# A nanobody interface on a DUF2384 domain-containing protein

The target was a DUF2384 domain-containing protein from Pseudomonadota, possibly just one domain of it: MLLMMQFDELGYLRSRVEARCASLGIGEERTDAMLDAGFGTSAKATETRLRIVDEMLMLVTDVFGVGRGADWLRHHGETFGGATPLDLATGGLSGVRRVRDHLRILHDVLAD

The starting nanobody, numbered sequentially along its chain, was: EVQLVESGGGLVQAGGSLRLSCVASGIDISNNFMAWYRQPPGNERDWVATIYGSKTKYADSVKGRFTVSRDNAKNTLYLQMNSLEPEDTATYYCWDQFYDIWGQGTLVTVSS

All structures and binding effects described here were predicted by computer, and none was measured at the bench.

## CDR3 and the target surface around H75

The first mutant, F98→L/Y99→D, was predicted to bind far more weakly than the starting design, which served as the template. In the binder's CDR3, F98 had rested against target residues F64, R68, W72 and H75, with a backbone hydrogen bond to H75, while Y99 had touched only H75. The mutant could not be placed reliably on the target. Two aromatic rings had gone at once, so this result alone could not show which mattered.

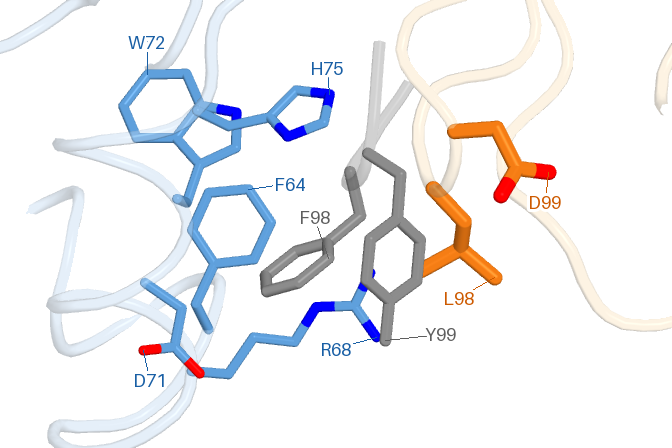
The F98→L/Y99→D replacements near target F64, R68, W72 and H75, with old side chains in gray, new ones in orange and target residues in blue. Only one of the repeated predictions is pictured each time, with dashes for its possible hydrogen bonds; some don't hold up in repeat predictions, and the text doesn't count them.

With D100→Y, the modelled interaction became much weaker. This CDR3 aspartate had lain against target G77 and T79, hydrogen bonding to the backbone of E78 and T79 and making a further bond to T79. No dependable complex emerged with tyrosine. A short carboxylate is well suited to accepting hydrogen bonds from a loop backbone, and a bulky phenol probably could not reproduce that arrangement.

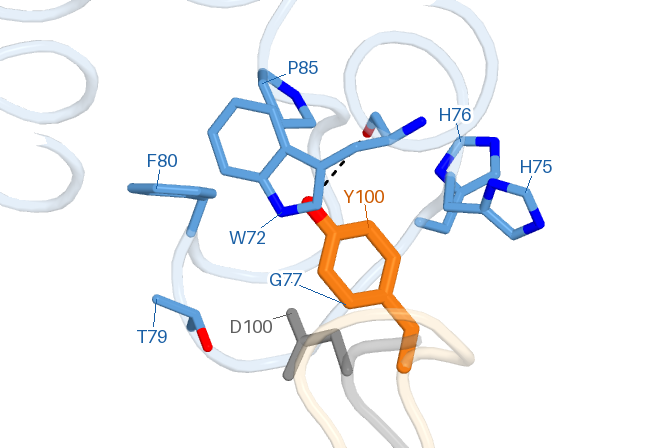
D100→Y beside target H75, G77 and T79.

F98→L on its own underperformed severely in silico, leaving the binding mode unresolved. Losing the phenylalanine was therefore enough to account for the earlier double mutant. Leucine is also hydrophobic, so the site formed by target F64, R68, W72 and H75 seemed to need something more, perhaps the reach and flat face of a ring.

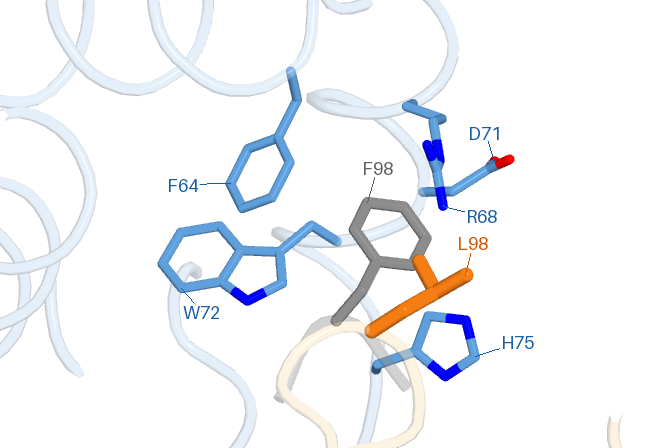
F98→L among target F64, R68, W72 and H75.

## The target helix bearing L106 and V109

The CDR1 replacement F33→Y was predicted to bind more tightly. Phenylalanine had contacted only target L106, whereas tyrosine also reached V109, one helical turn away. The added hydroxyl showed no hydrogen bond, so the gain plausibly came from wider coverage of this nonpolar surface. The mutant became the template.

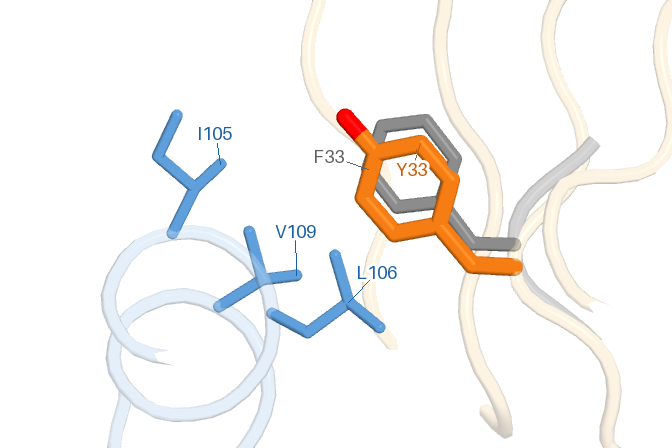
F33→Y next to target I105, L106 and V109.

Y33→F/F98→T weakened the modelled interaction greatly. Binder F98 had been touching target F64, R68, D71, W72 and H75, but threonine only grazed H75, and the nanobody shifted. The restored F33 met target V63, L106 and L110, while binder W47, T50 and K55 found I105, V109 and L110, respectively. Meanwhile binder N32 lost its hydrogen bond to R68, and Y52 left L106 and V109. Since F33 had been present at the start, the small threonine was the likelier cause, and the new contacts evidently did not make up for it.

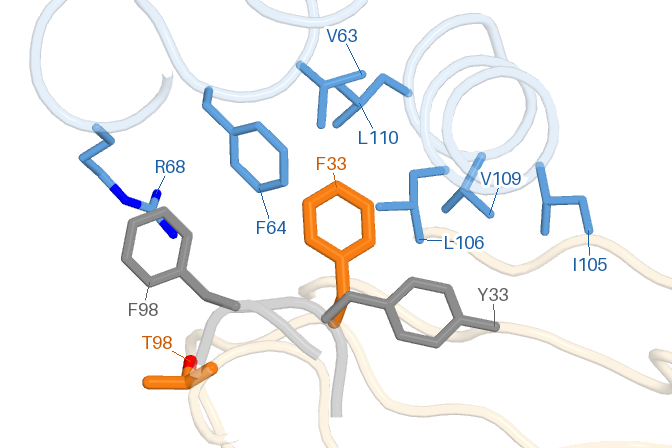
Y33→F/F98→T with target V63, F64, R68, L106, V109 and L110.

Predicted binding was also much weaker for Q97→V in CDR3. Glutamine had hydrogen bonded to target H102 and leaned on L106. Valine kept L106 and added F64, but its side chain could not form the hydrogen bond. Elsewhere in the binder, Y33 gained contact with L110 and a bond to the L106 backbone, and T50 reached V109, while Y52 lost L106 and V109 and K55 lost D112. The polar link to H102 seemed worth more than extra hydrophobic contact, although the rearrangement may also have contributed.

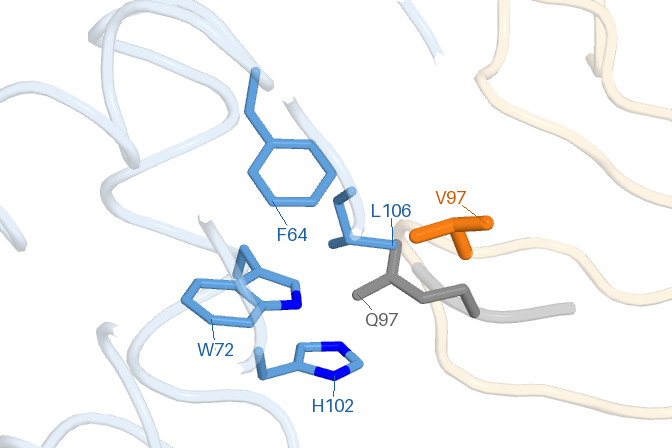
Q97→V near target F64, W72, H102 and L106.

The Y52→F/F98→L mutant fell far short of the template in silico and had no trustworthy placement. Y52, in CDR2, had covered target L106, V109 and L110, and F98 had occupied the site beside W72. Because F98→L had already been so disruptive alone, little could be learned about removing the hydroxyl at position 52.

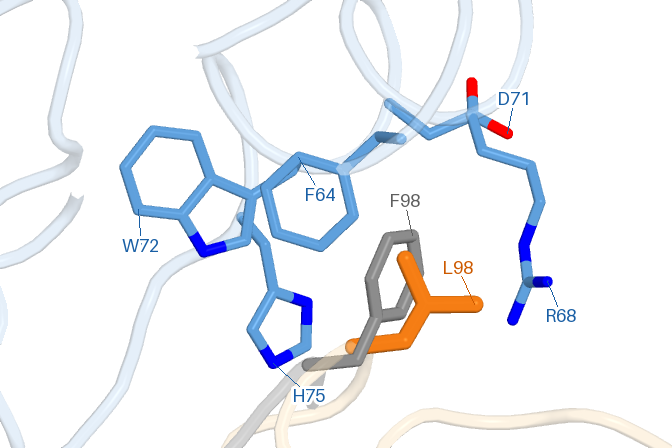
The F98→L replacement of this mutant, with target F64, R68, D71, W72 and H75.

Y33→F/Y52→K outperformed the template in silico. Lysine touched only target L110, giving up the tyrosine's contacts with L106 and V109, while F33 spread across V63, L106, V109 and L110. Binder N31 gained a backbone hydrogen bond to R68, T50 reached V109 and K55 reached L110, although F98 lost D71. This mutant differed from the starting design only by K52, so the advance over the start belonged to that replacement. A slender, flexible lysine may have left room for F33 to settle onto the helix. Both replacements were carried forward in the new template.

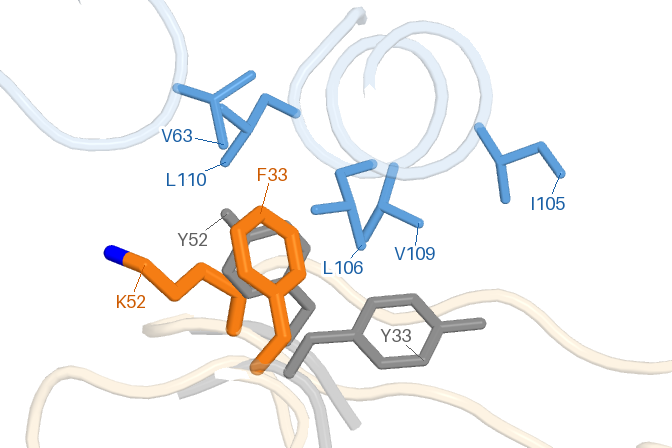
Y33→F/Y52→K against target V63, L106, V109 and L110.

## Aromatic positions in CDR1 and CDR3

For F98→D/Y99→D, the modelled interaction was far weaker, and no credible complex was obtained. The binder gave up the ring lying among target F64, R68, W72 and H75, together with the tyrosine on H75. Aspartate might in principle pair with R68, but placing a charge against a largely aromatic surface was probably costly. The replacements also created three consecutive acidic residues near target D71 and E78.

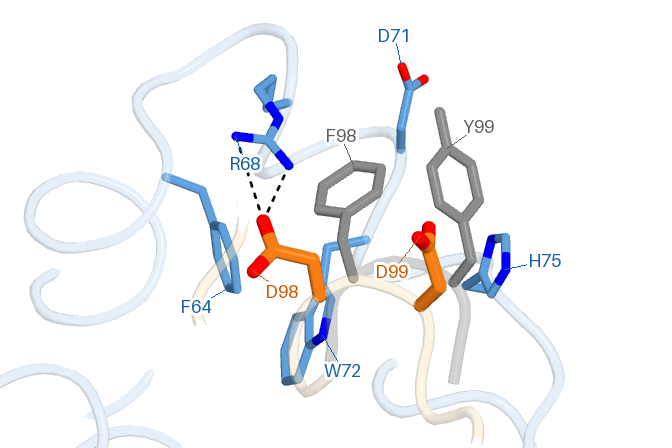
F98→D/Y99→D near target F64, R68, D71, W72 and H75.

The F33→M mutant was predicted to bind much more weakly. Methionine retained target L106, V109 and L110 but did not reach V63. The binder also lost the hydrogen bonds from N31 to R68 and from Q97 to H102, along with the contact between K55 and L110. This suggested that a rigid ring helped to position neighbouring contacts in a way that a flexible chain could not.

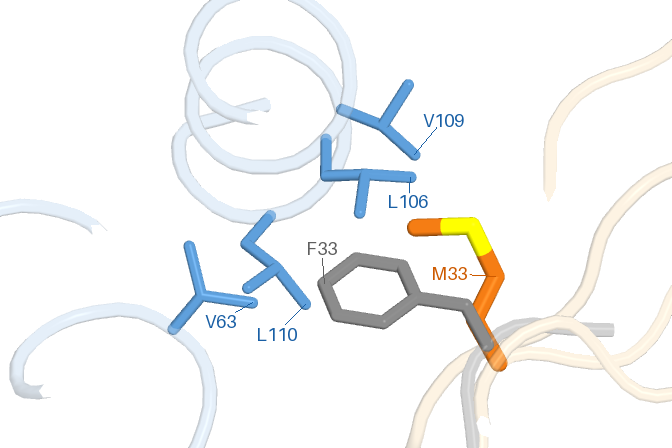
F33→M with target V63, L106, V109 and L110.

F33→T likewise underperformed by a wide margin in silico, and its position on the target remained uncertain. Short, branched and partly polar, threonine was presumably unable to span target V63, L106, V109 and L110 as phenylalanine had.

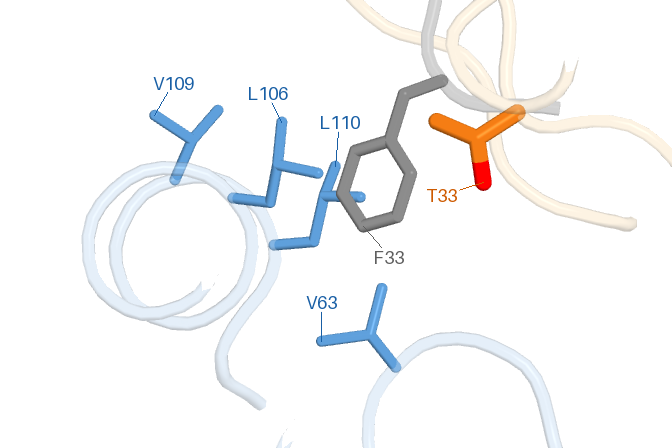
F33→T facing target V63, L106, V109 and L110.

Y99→D left predicted binding essentially unchanged, and the template was kept. Tyrosine had rested on target H75, which aspartate hardly reached. Binder F98 lost its backbone hydrogen bond to H75, while F33 gained contact with F64. Position 99 thus appeared peripheral, which pointed to position 98 as the main liability in both double mutants containing D99.

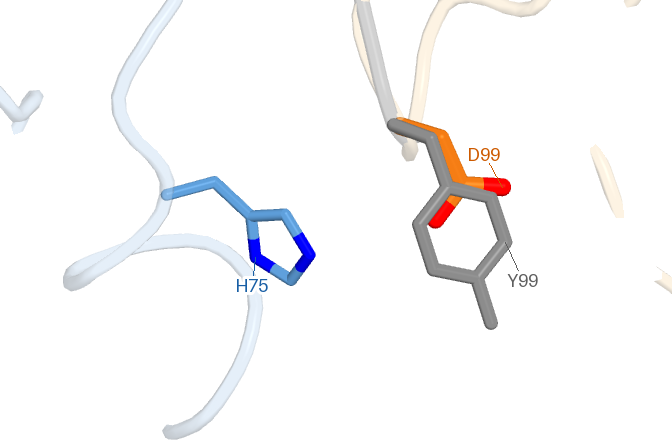
Y99→D beside target H75.

## Contacts with R68 and the H75–T79 loop

N31→G/D100→R made the modelled interaction much weaker and yielded no reliable binding mode. Binder N31 had bonded to target R68 through its backbone, which glycine could in principle still do, though with more flexibility. Arginine replaced the compact carboxylate that bonded to target E78 and T79 with a long, positive hydrogen bond donor. The earlier D100→Y result made position 100 the stronger suspect, but the two replacements were not separated.

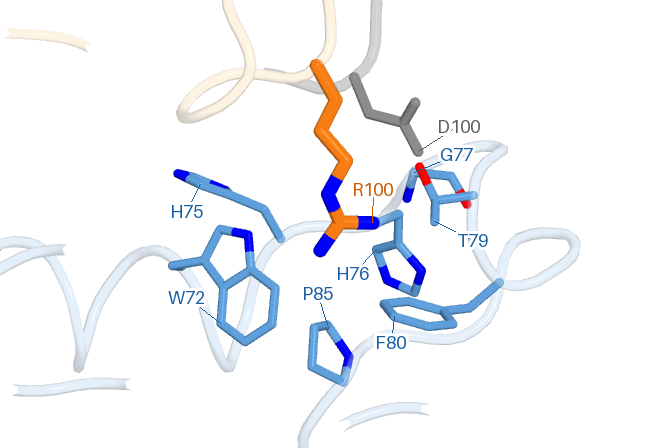
The D100→R replacement of N31→G/D100→R, near target H75, G77 and T79.

Much weaker binding was predicted for K52→Y/F98→G, which could not be positioned with any certainty. Binder K52 had touched target L110, and tyrosine there merely restored the starting residue. Glycine, however, removed the entire side chain from the site lined by F64, R68, W72 and H75 and may have loosened CDR3, making it the more probable cause.

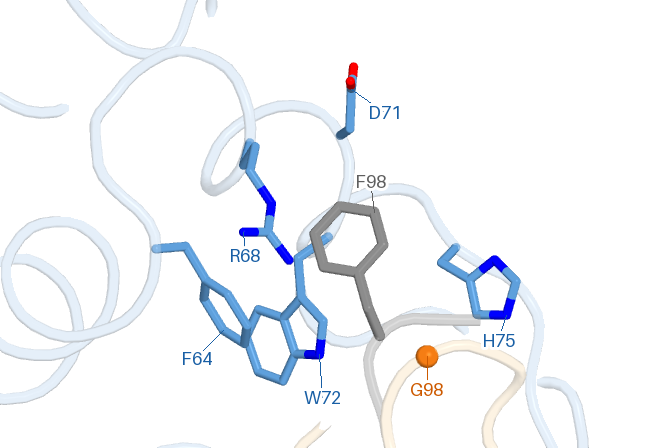
The F98→G replacement of this mutant, with target F64, R68, W72 and H75.

The Y99→N mutant performed about as well as the template in silico and was not adopted. Like aspartate, asparagine only brushed target H75, and binder F33 again picked up F64. Tolerance of both a charged and a neutral small residue implied that the tyrosine ring contributed little.

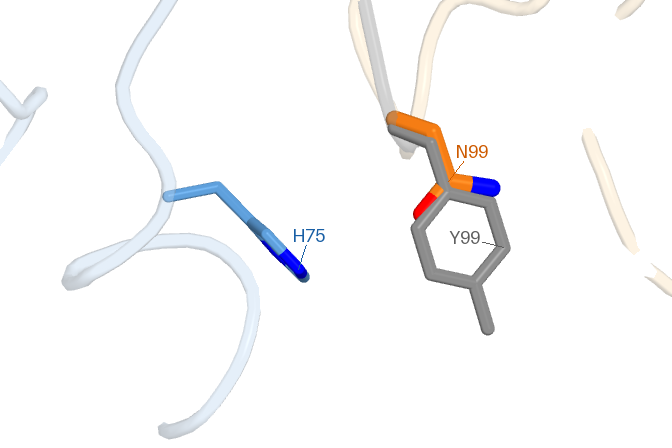
Y99→N beside target H75.

With F33→W/F98→N, predicted binding weakened sharply and no convincing complex was found. Tryptophan put a larger ring where binder F33 had covered target V63, L106, V109 and L110, while asparagine put a small amide where F98 had met F64, R68, W72 and H75. The pattern at position 98 offered a sufficient explanation, so the suitability of W33 remained open.

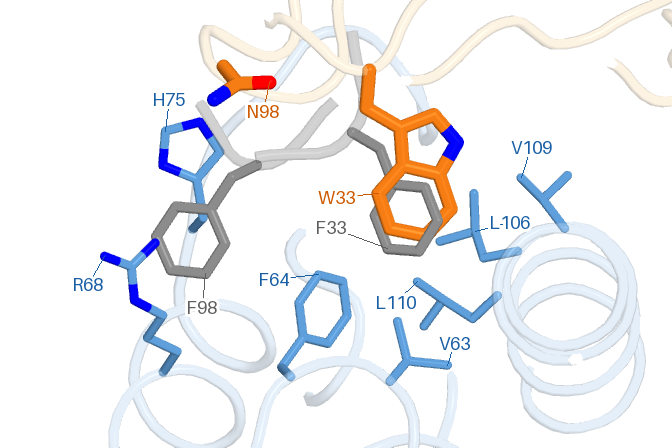
F33→W/F98→N with target V63, F64, R68, H75, L106, V109 and L110.

## What the target asks of a binder

The best design overall was the Y33→F/Y52→K mutant, which carried Y52→K as its only net replacement and was predicted to bind far more tightly than the starting nanobody.

Its sequence was: EVQLVESGGGLVQAGGSLRLSCVASGIDISNNFMAWYRQPPGNERDWVATIKGSKTKYADSVKGRFTVSRDNAKNTLYLQMNSLEPEDTATYYCWDQFYDIWGQGTLVTVSS

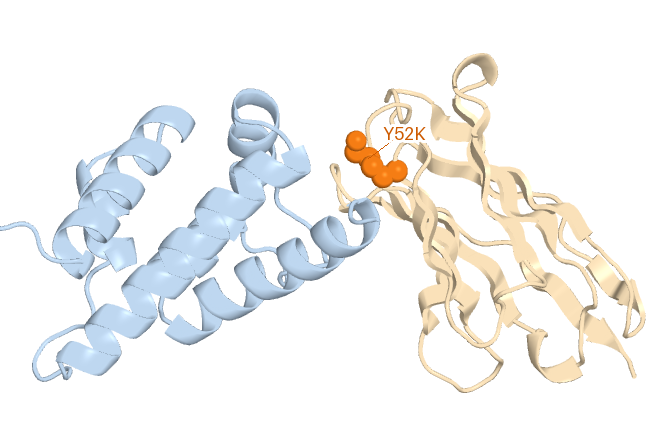
The whole final complex, with the target in pale blue, the binder in pale orange and the side chain that differs from the start as orange spheres.

The predictions favored two aromatic anchors on the binder. One was F98, set against target F64, R68, W72 and H75, and every mutant lacking it fared much worse. The other was a ring at position 33, on the nonpolar patch of V63, L106, V109 and L110. Tyrosine was preferred there alongside Y52, but the best combination tested was F33 with the slimmer K52, supported by binder T50, K55 and K57 around target V109 and L110.

Around these anchors, the predictions favored polar groups with specific partners: binder D100 for the target loop at E78 and T79, and Q97 for H102. Binder N31 and N32 added hydrogen bonds to R68, though neither was tested alone. Position 99 accepted tyrosine, aspartate or asparagine. The choices to avoid, as modelled, were nonaromatic residues at 33 or 98, even hydrophobic ones, valine in place of the hydrogen-bonding glutamine at 97, and bulky side chains in place of the aspartate at 100.